# Antibody Fv variants against archaeal ribonuclease P protein component 1

The target was archaeal ribonuclease P protein component 1: MITPYNILRHELIGLDVEIVEASNPSLVGVKGRVVDETRNTLIIEKSNGKEIVVPKDIAVFKFKLGDNKYVKVIGSLLIGRPEDRLKRKIKNIYPY

The starting Fv, with heavy (HC) and light (LC) chains each numbered sequentially, was: VH: QVQLQESGPGLVKPSETLSLTCTVSGFDIEYNALHWVRQAPGKGLEWLGVIYVGDITRYNTPFTSRLTISVDTSKNQFSLKLSSVTAADTAVYYCARQVGSELNHWGQGTLVTVSS VL: EIVLTQSPDFQSVTPKEKVTITCRASQSVSKHLHWYQQKPDQSPKLLIKHASTLVSGIPSRFSGSGSGTDFTLTINSLEAEDAATYYCQQSYDLPWTFGQGTKLEIK

Modelled complex:
């Protein structure tokens, strides 16, 4: 079960996601499902089936955890894979 | 069909700026990650940089002071400018489109020679 | 920077033989390792994505395996048209890097 308190330690593939803040405002509101994750990027599939590549560190992401449950994560905290994020001390995690 | 085509001068003098354009079709340039890769004659492939959605750029370390990648969505073009060139910048220059996490579509390449 | 080291640099191969090319990464790239074929005077062509996924339209004699740091491209029953230079490339971290290439020639 993914919670606001363990999302940094969880693999993000399969989660519904929305960009809620970004360095370029044109990205705000982009949403879809995470289909791949590199160290520095999320690959998000939009509802039209097209994939978009988003650098993690330029955005704040909102992930759907369940029915009416979401978490907002500063994208720079998502750099790396879950195993790398597991090695970090947990800071600045907040439920949405 | 997805197509990418590089264009620009084939000869550039040392110390000047190398300027190339990649013209694209068959996909929405606005939502794509677009890359430049080069290959010196007889050598391997060298990644130069990328422009992501929202005009976010990332450059390979040796090029951070000299390289600019930009996009013009109204013309379906993205471009490369490399300043202060030397003979070491002689190469075939490729533009390429990222799909997922790999380079699926490549231009034909254009040779740029840096010579007096 | 993640360094990719291919082996061998060069191989002269008899048709119909099995060819194995390896790529070793200096640190884990997970499955974000791709293989390209480049024939003389042509642009690179994607063969294998995500270590082992064959790209549509690529002959089934090509296969890939591995994850993490050790990857292999295999050509089962080499054909004359497979004479080319082969590159591995990682897309896990920036800067993206390529292996130095493996040139295959036909004996």
């Amino acid at each position: 079960m993914i919670t606001p308190y363990n999302i940094l330690r969880h693999e993000l593939i399969g989660l519904d996601v929305e960009i809620v803040e970004a360095s370029n405002p044109s990205l705000v509101g982009v949403k879809g499902r995470v289909v791949d994750e590199t160290r520095n990027t999320l690959i998000i599939e939009k509802s039209n089936g097209k994939e978009i590549v988003v650098p993690k560190d330029i955005a704040v992401f909102k992930f759907k955890l369940g029915d009416n449950k979401y978490v907002k994560v500063i994208g720079s905290l998502l750099i790396g894979r879950p195993e790398d994020r597991l090695k970090r001390k947990i800071k600045n995690i907040y439920p949405y | 069909q997805v197509q990418l085509q590089e264009s620009g001068p084939g000869l550039v003098k040392p110390s000047e700026t190398l300027s190339l354009t990649c013209t694209v079709s068959g996909f929405d340039i606005e939502y794509n990650a677009l890359h430049w890769v080069r290959q010196a004659p007889g050598k391997g492939l060298e990644w130069l940089g990328v422009i992501y959605v929202g005009d976010i750029t990332r450059y390979n370390t040796p090029f951070t002071s000299r390289l600019t990648i930009s996009v013009d969505t109204s013309k379906n073009q993205f471009s490369l400018k490399l300043s202060s060139v030397t003979a070491a910048d002689t190469a075939v220059y490729y533009c390429a489109r990222q799909v997922g996490s790999e380079l699926n579509h490549w231009g034909q390449g254009t040779l740029v020679t840096v010579s007096s | 920077e993640i360094v990719l080291t291919q082996s061998p640099d060069f191989q002269s191969v008899t048709p119909k033989e099995k060819v194995t090319i390896t790529c070793r990464a200096s640190q884990s790239v997970s499955k974000h390792l791709h293989w390209y074929q480049q024939k003389p005077d042509q642009s690179p062509k994607l063969l294998i994505k995500h270590a082992s996924t064959l790209v549509s339209g690529i002959p089934s004699r090509f296969s890939g395996s591995g994850s993490g740091t050790d990857f292999t491209l295999t050509i089962n029953s080499l054909e004359a048209e497979d004479a080319a230079t082969y590159y591995c490339q990682q897309s896990y971290d920036l800067p993206w890097t390529f292996g130095q290439g493996t040139k295959l020639e036909i004996k």

All structures and effects on binding described here were predicted by computation rather than measured.

## HC Y52L and HC G100I

The starting Fv was the first template. This variant shortened HC Y52 in CDR-H2, which lay against target T41, V53 and P55, and enlarged HC G100 in CDR-H3, which grazed target I43, E51 and V53. Predicted binding was far weaker. The complex could not be modelled reliably, so lost aromatic packing and crowding by the isoleucine both remained possible causes.

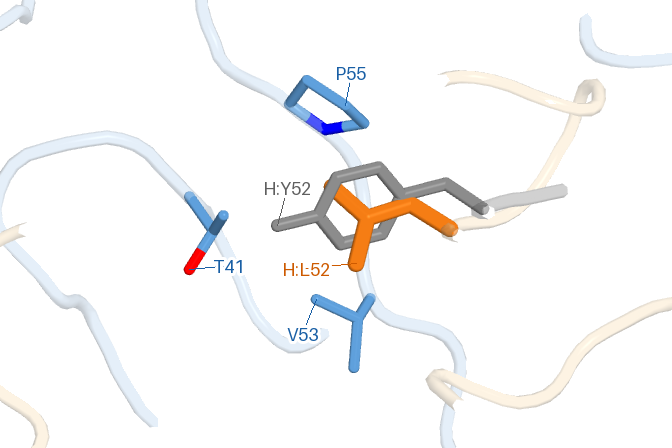
HC Y52L is shown with the old side chain in gray, the new one in orange, and target T41, V53 and P55 in blue. Only one of the repeated predictions is pictured each time, with dashes for its possible hydrogen bonds; a bond that most other predictions lack is treated as absent in the text.

## LC S91Y

LC S91 in CDR-L3, in marginal contact with target T38, became tyrosine. The predicted effect was strongly negative. No dependable binding geometry emerged, but a large ring may not have fitted in the space that serine occupied.

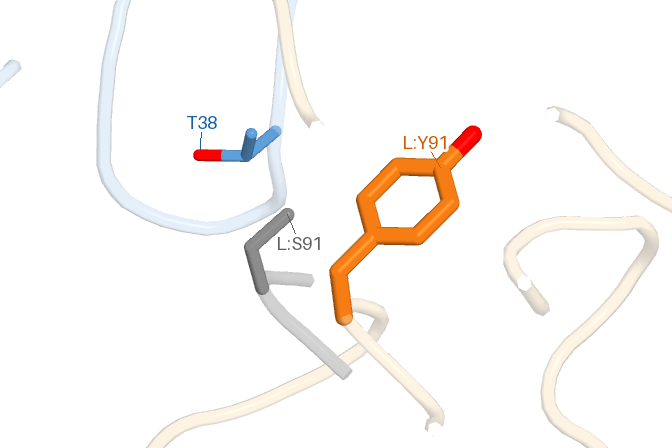
LC S91Y is shown beside target T38.

## LC Y92R

Arginine replaced LC Y92, which rested against target T38, R39 and R81 and shared a backbone-to-backbone hydrogen bond with R39. The edit was predicted to impair binding severely. The Fv's placement became uncertain; a plausible cause was the exchange of a packing ring for a positive charge beside the target's arginines.

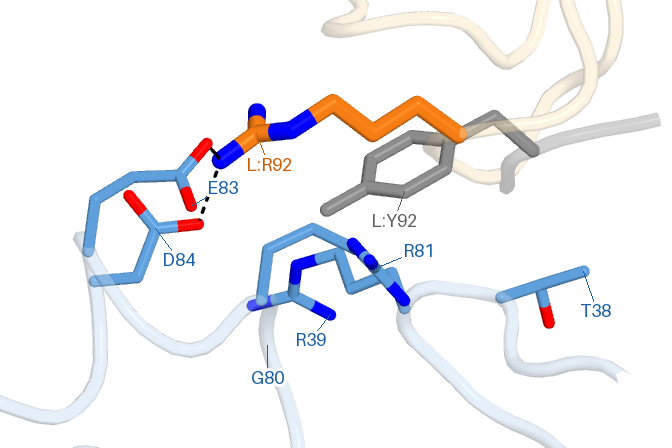
LC Y92R is shown with target T38, R39, G80, R81, E83 and D84.

## HC S101T and HC E102A

In CDR-H3, threonine replaced HC S101, which only brushed target D36 and T38, and alanine replaced HC E102, which had no consistent target contact. Predicted binding was stronger, and this variant became the template.

HC T101 packed against target T38 and I43, while HC A102 found no lasting partner. Threonine's extra methyl group probably filled space against these side chains, although neither edit was tested alone.

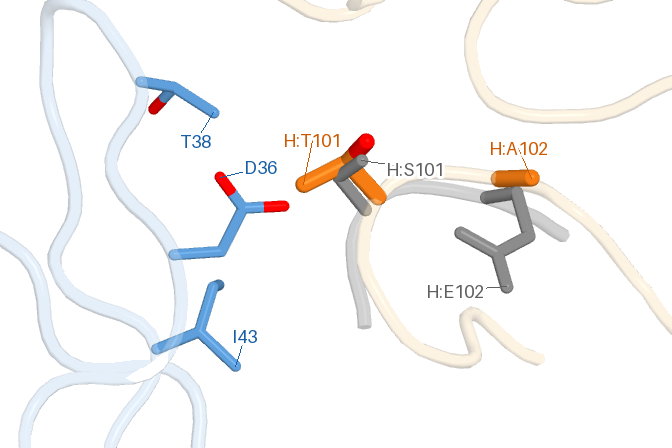
HC S101T and HC E102A are shown with target D36, T38 and I43.

## LC L94Y

LC L94 in CDR-L3, whose backbone hydrogen-bonded to target N40, was changed to tyrosine. This was expected to reduce affinity. Packing against N40 took the place of the hydrogen bond, and contacts also disappeared between HC Y31 and target I52 and between HC Y52 and target T41. The larger ring may have shifted how the whole Fv sat.

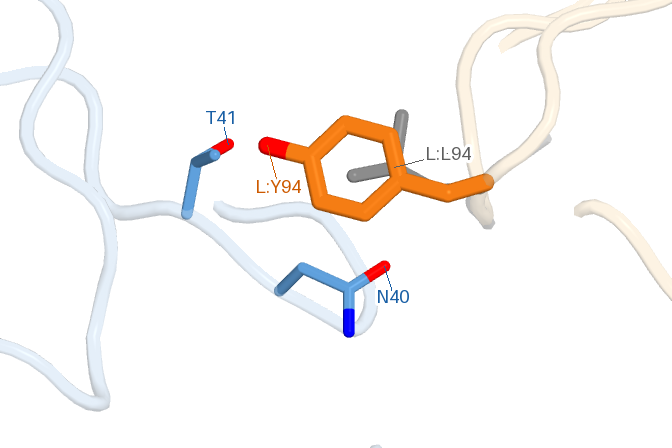
LC L94Y is shown near target N40 and T41.

## LC Y92T

This edit put threonine in place of LC Y92, the ring lying against target T38, R39 and R81. The predicted effect was negative. The backbone hydrogen bond with R39 survived, but the packing was gone, suggesting that threonine was too short to cover the patch. Nearby, LC H32 traded its hydrogen bond to the target E37 backbone for packing and a hydrogen bond with target D36.

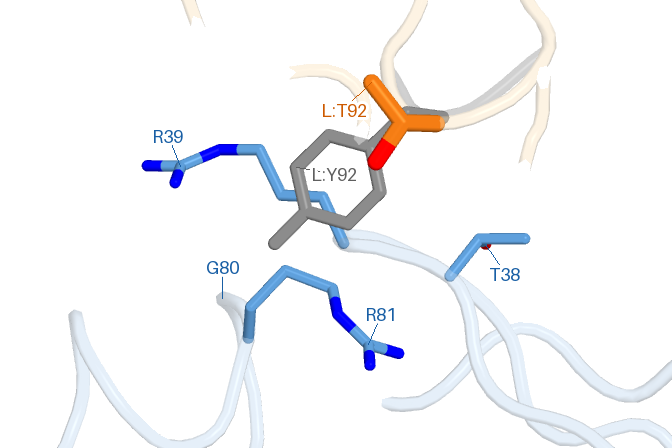
LC Y92T is shown with target T38, R39, G80 and R81.

## HC Q98M

Methionine replaced HC Q98 in CDR-H3, which touched target V53 only lightly in this template. A large loss of affinity was predicted, and no trustworthy complex was obtained. So slight a contact did not explain the result. The glutamine amide may have supported the loop through hydrogen bonds that methionine could not make.

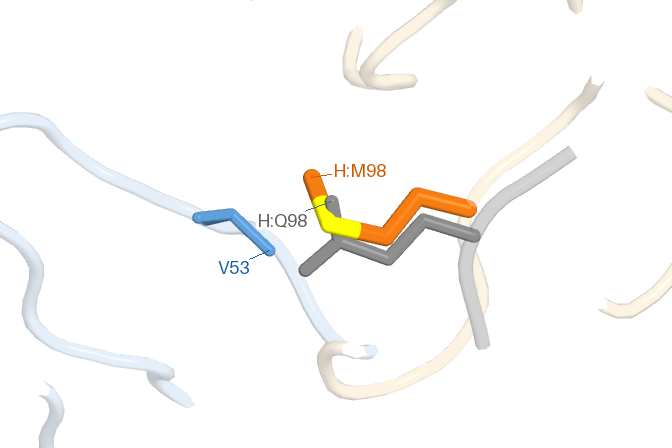
HC Q98M is shown next to target V53.

## HC I56V

HC I56 in CDR-H2, which sat against target P55 and I58, was trimmed to valine. Predicted binding was essentially unchanged, and the template kept isoleucine. Valine still reached I58 but no longer packed against P55, so that contact appeared dispensable at this position.

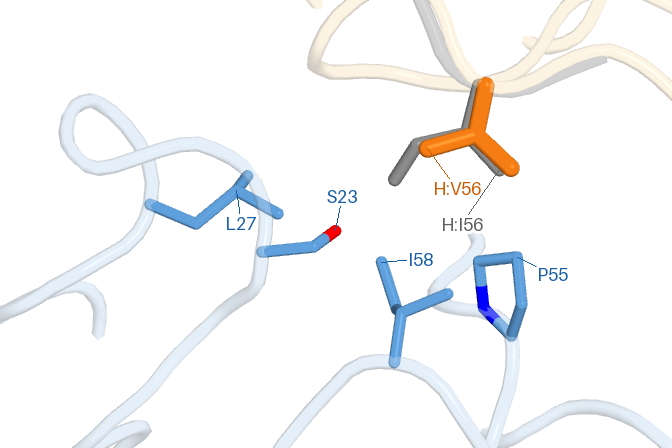
HC I56V is shown with target S23, L27, P55 and I58.

## LC S91M

LC S91, at the fringe of target T38, was changed to methionine. The edit was predicted to impair binding. Methionine also only grazed T38, and LC L94 gained packing against target N40, so the contacts offered no clear explanation. Taken with LC S91Y, the result suggested limited room for a large side chain.

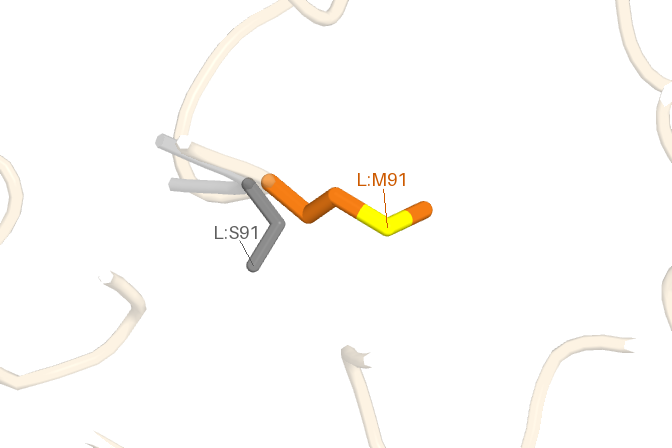
LC S91M is shown with no target residue close enough to be drawn.

## HC Y52M and LC D93N

Methionine replaced HC Y52, which covered target T41, V53 and P55. Asparagine replaced LC D93, which packed against target R39 and formed a salt bridge with it. Together they had a neutral predicted effect, and neither was carried forward.

HC M52 held V53 and P55 but lost T41, LC N93 stayed against R39 without the salt bridge, and LC L94 gained packing against target N40. Neither the ring nor the charge seemed essential, although opposing effects could have cancelled.

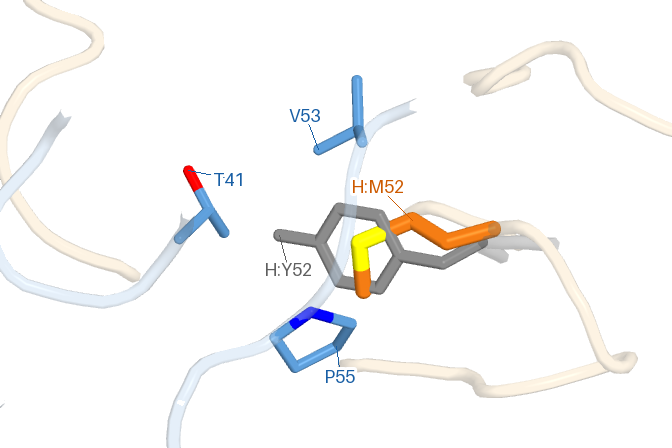
HC Y52M is shown against target T41, V53 and P55.

## HC Y31E

HC Y31 in CDR-H1, which leaned on target I52, became glutamate. The edit was expected to enhance affinity and was taken into the template.

HC E31 formed salt bridges with target K46 and K50, while HC V53 picked up packing against I52. An acidic side chain probably suited these lysines better than the ring had, and the hydrophobic I52 still had a partner.

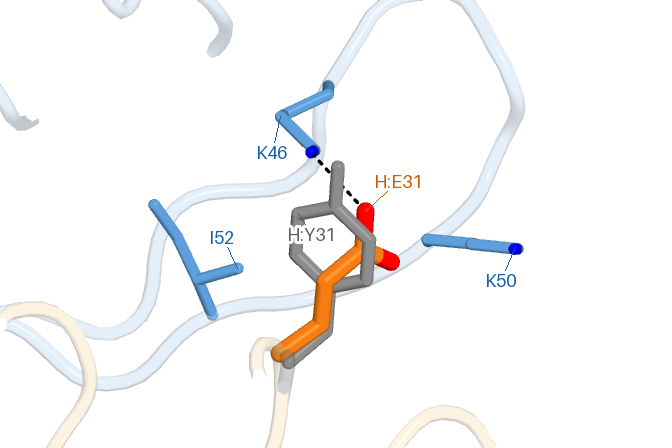
HC Y31E is shown with target K46, K50 and I52.

## HC V53P

Proline replaced HC V53 in CDR-H2, which now contacted target L27 and I52. The predicted effect was positive, making this variant the new template.

HC P53 kept the I52 contact and gave up L27, so the contacts alone did not account for the gain. Proline restricts the backbone and may have favored a loop shape that fitted the target.

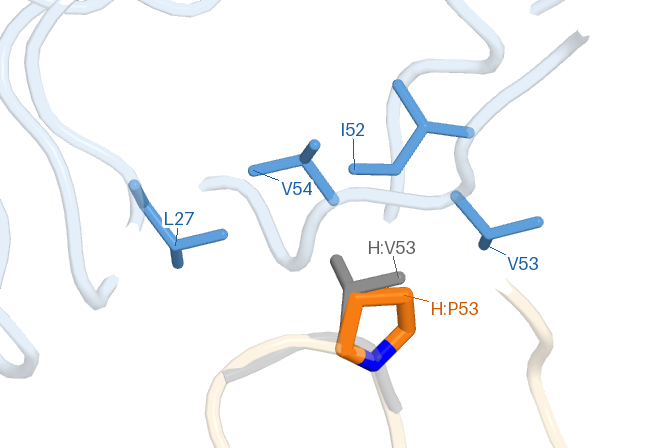
HC V53P is shown with target L27, I52, V53 and V54.

## HC D55R

This edit reversed the charge of HC D55, a CDR-H2 residue that skimmed target N24. Expected affinity stayed about the same, and the template was retained. Arginine made no persistent target contact, which suggested that charge mattered little here.

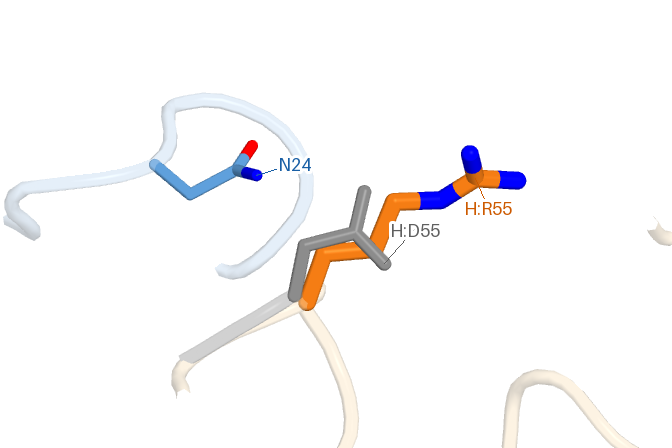
HC D55R is shown near target N24.

## HC G54P and LC Y92L

Proline replaced HC G54, whose backbone hydrogen-bonded to target N24, and leucine replaced LC Y92, which lay across target T38, R39 and R81. Predicted binding was much weaker.

HC P54 packed against N24 without the hydrogen bond, and the HC P53 backbone bonded to N24 instead. LC L92 kept T38, R81 and the backbone bond with R39, but lost its R39 packing. Packing also vanished between HC P53 and target I52, HC I56 and target P55, and LC H32 and target T38, while LC H50 gained a hydrogen bond to target D36. Consecutive prolines may have distorted CDR-H2, but their effect could not be separated from the loss of the tyrosine.

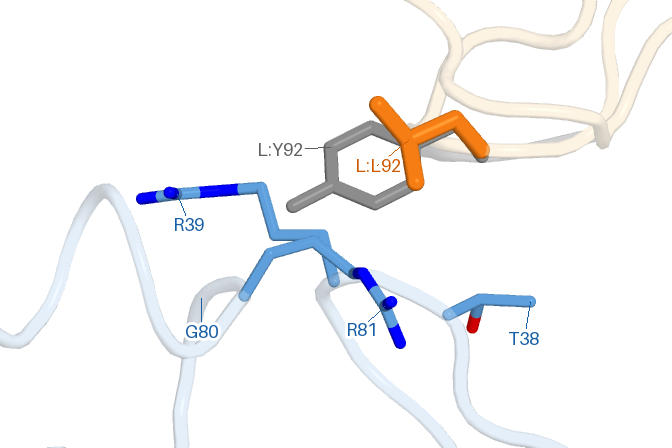
LC Y92L is shown with target T38, R39, G80 and R81.

## HC R58K and LC S30Y

HC R58 in CDR-H2, salt-bridged to target D57, became lysine. LC S30 in CDR-L1, just within reach of target R81, became tyrosine. The pair made little difference to predicted binding and was not adopted.

Lysine preserved the salt bridge, tyrosine packed against R81 and hydrogen-bonded to it, and LC L94 gained packing against target N40. Lysine appeared an adequate substitute, unless the added contacts masked a cost.

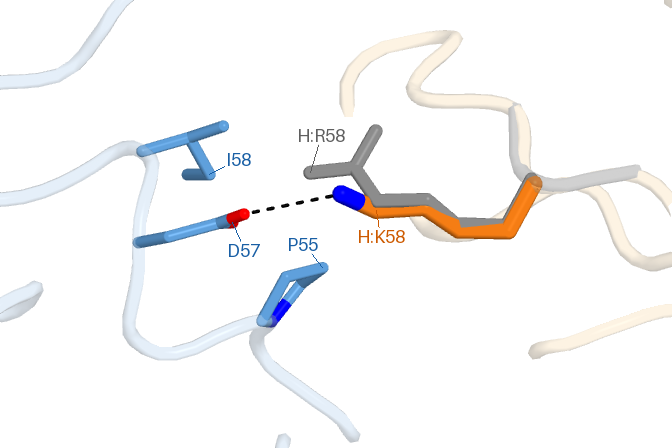
HC R58K is shown with target P55, D57 and I58.

## LC S30R

Arginine replaced LC S30, which made only glancing contact with target R81. No appreciable change in affinity was predicted, so serine stayed. The new side chain formed salt bridges with target E11 and E83 but also lay against the positively charged R81. Repulsion and the cost of ordering a long side chain may have offset the attraction.

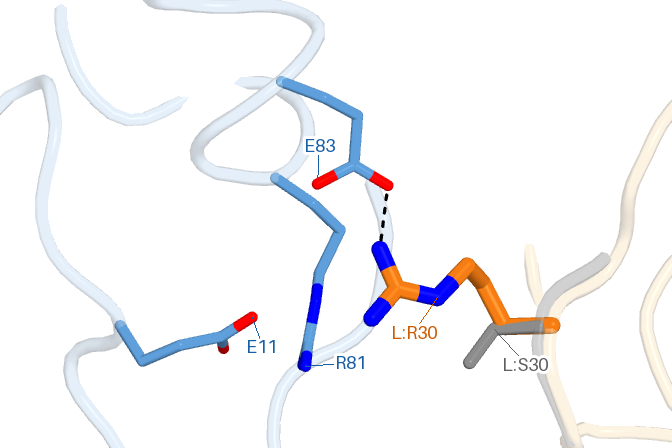
LC S30R is shown among target E11, R81 and E83.

## HC R58F

HC R58, the salt-bridge partner of target D57, was changed to phenylalanine. This was expected to reduce affinity. The salt bridge was lost, while the ring settled against target P55 and LC L94 gained packing against target N40. Given the neutral variant containing lysine, a positive charge here seemed more useful than extra hydrophobic contact.

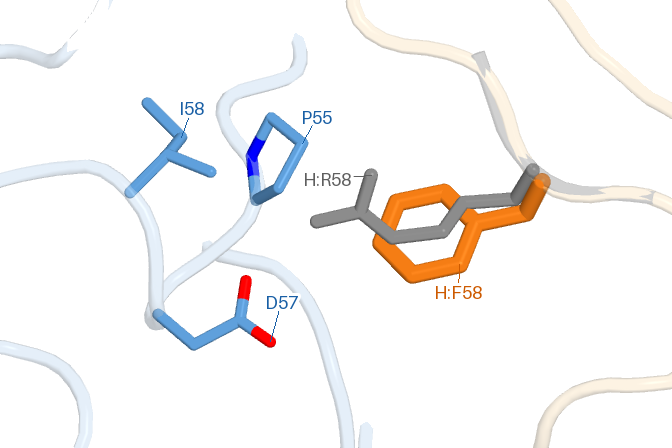
HC R58F is shown with target P55, D57 and I58.

## HC D55M

Methionine replaced HC D55 at the edge of target N24. The predicted effect was negligible, and the template did not change. Methionine made similarly faint contact with N24. As with arginine, the side chain appeared to contribute little to the interface.

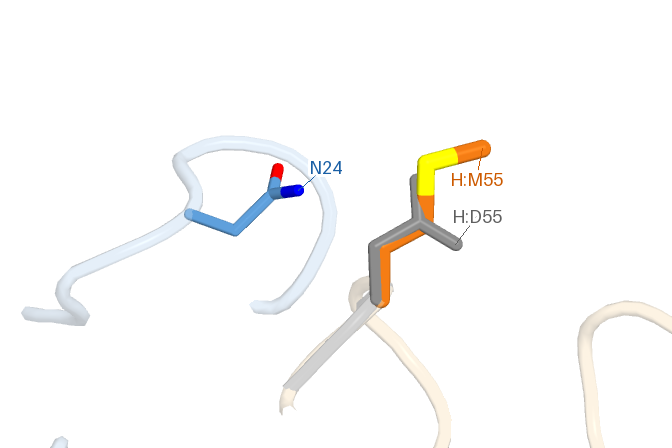
HC D55M is shown beside target N24.

## The design with HC Y31E, V53P, S101T and E102A

The best design overall combined these four HC edits with an unchanged LC. Its predicted binding was far stronger than that of the starting Fv, and its interface was modelled with confidence. In that structure HC E31 retained the salt bridge to target K46, though not the one to K50, and LC D93 also hydrogen-bonded to target N40.

Its sequence was: VH: QVQLQESGPGLVKPSETLSLTCTVSGFDIEENALHWVRQAPGKGLEWLGVIYPGDITRYNTPFTSRLTISVDTSKNQFSLKLSSVTAADTAVYYCARQVGTALNHWGQGTLVTVSS VL: EIVLTQSPDFQSVTPKEKVTITCRASQSVSKHLHWYQQKPDQSPKLLIKHASTLVSGIPSRFSGSGSGTDFTLTINSLEAEDAATYYCQQSYDLPWTFGQGTKLEIK

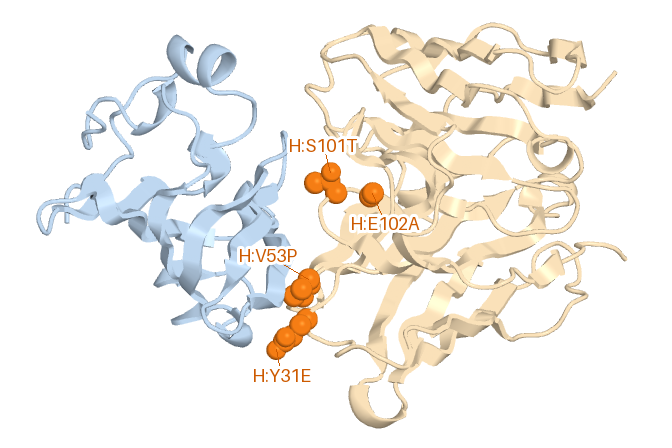
The whole final complex is shown with the target in pale blue, the binder in pale orange, and side chains that differ from the start as orange spheres.

## What the predictions favored against this target

On the HC, the predictions favored a packing surface flanked by complementary charges. HC A33, Y52, P53 and I56 covered the largely hydrophobic patch of target I52, V53, P55 and I58, and HC T101, introduced with A102, met target T38 and I43. An acid at HC 31 suited target K46, and a base at HC 58 suited target D57. HC G54 supplied a backbone hydrogen bond to target N24.

On the LC, they favored tyrosine at position 92 against target T38, R39 and R81. Around it, the LC Y92 and L94 backbones bonded to target R39 and N40, LC D93 paired with R39, and LC H32 bonded to the target E37 backbone.

The predictions argued against bulky residues at LC 91, arginine or threonine at LC 92, tyrosine at LC 94, methionine at HC 98 and phenylalanine at HC 58. They also disfavored HC Y52L with HC G100I, and HC G54P with LC Y92L, each tested only as a pair. HC 55 and LC 30 tolerated substitution and HC 56 accepted valine, but none offered a predicted gain, even where new contacts formed.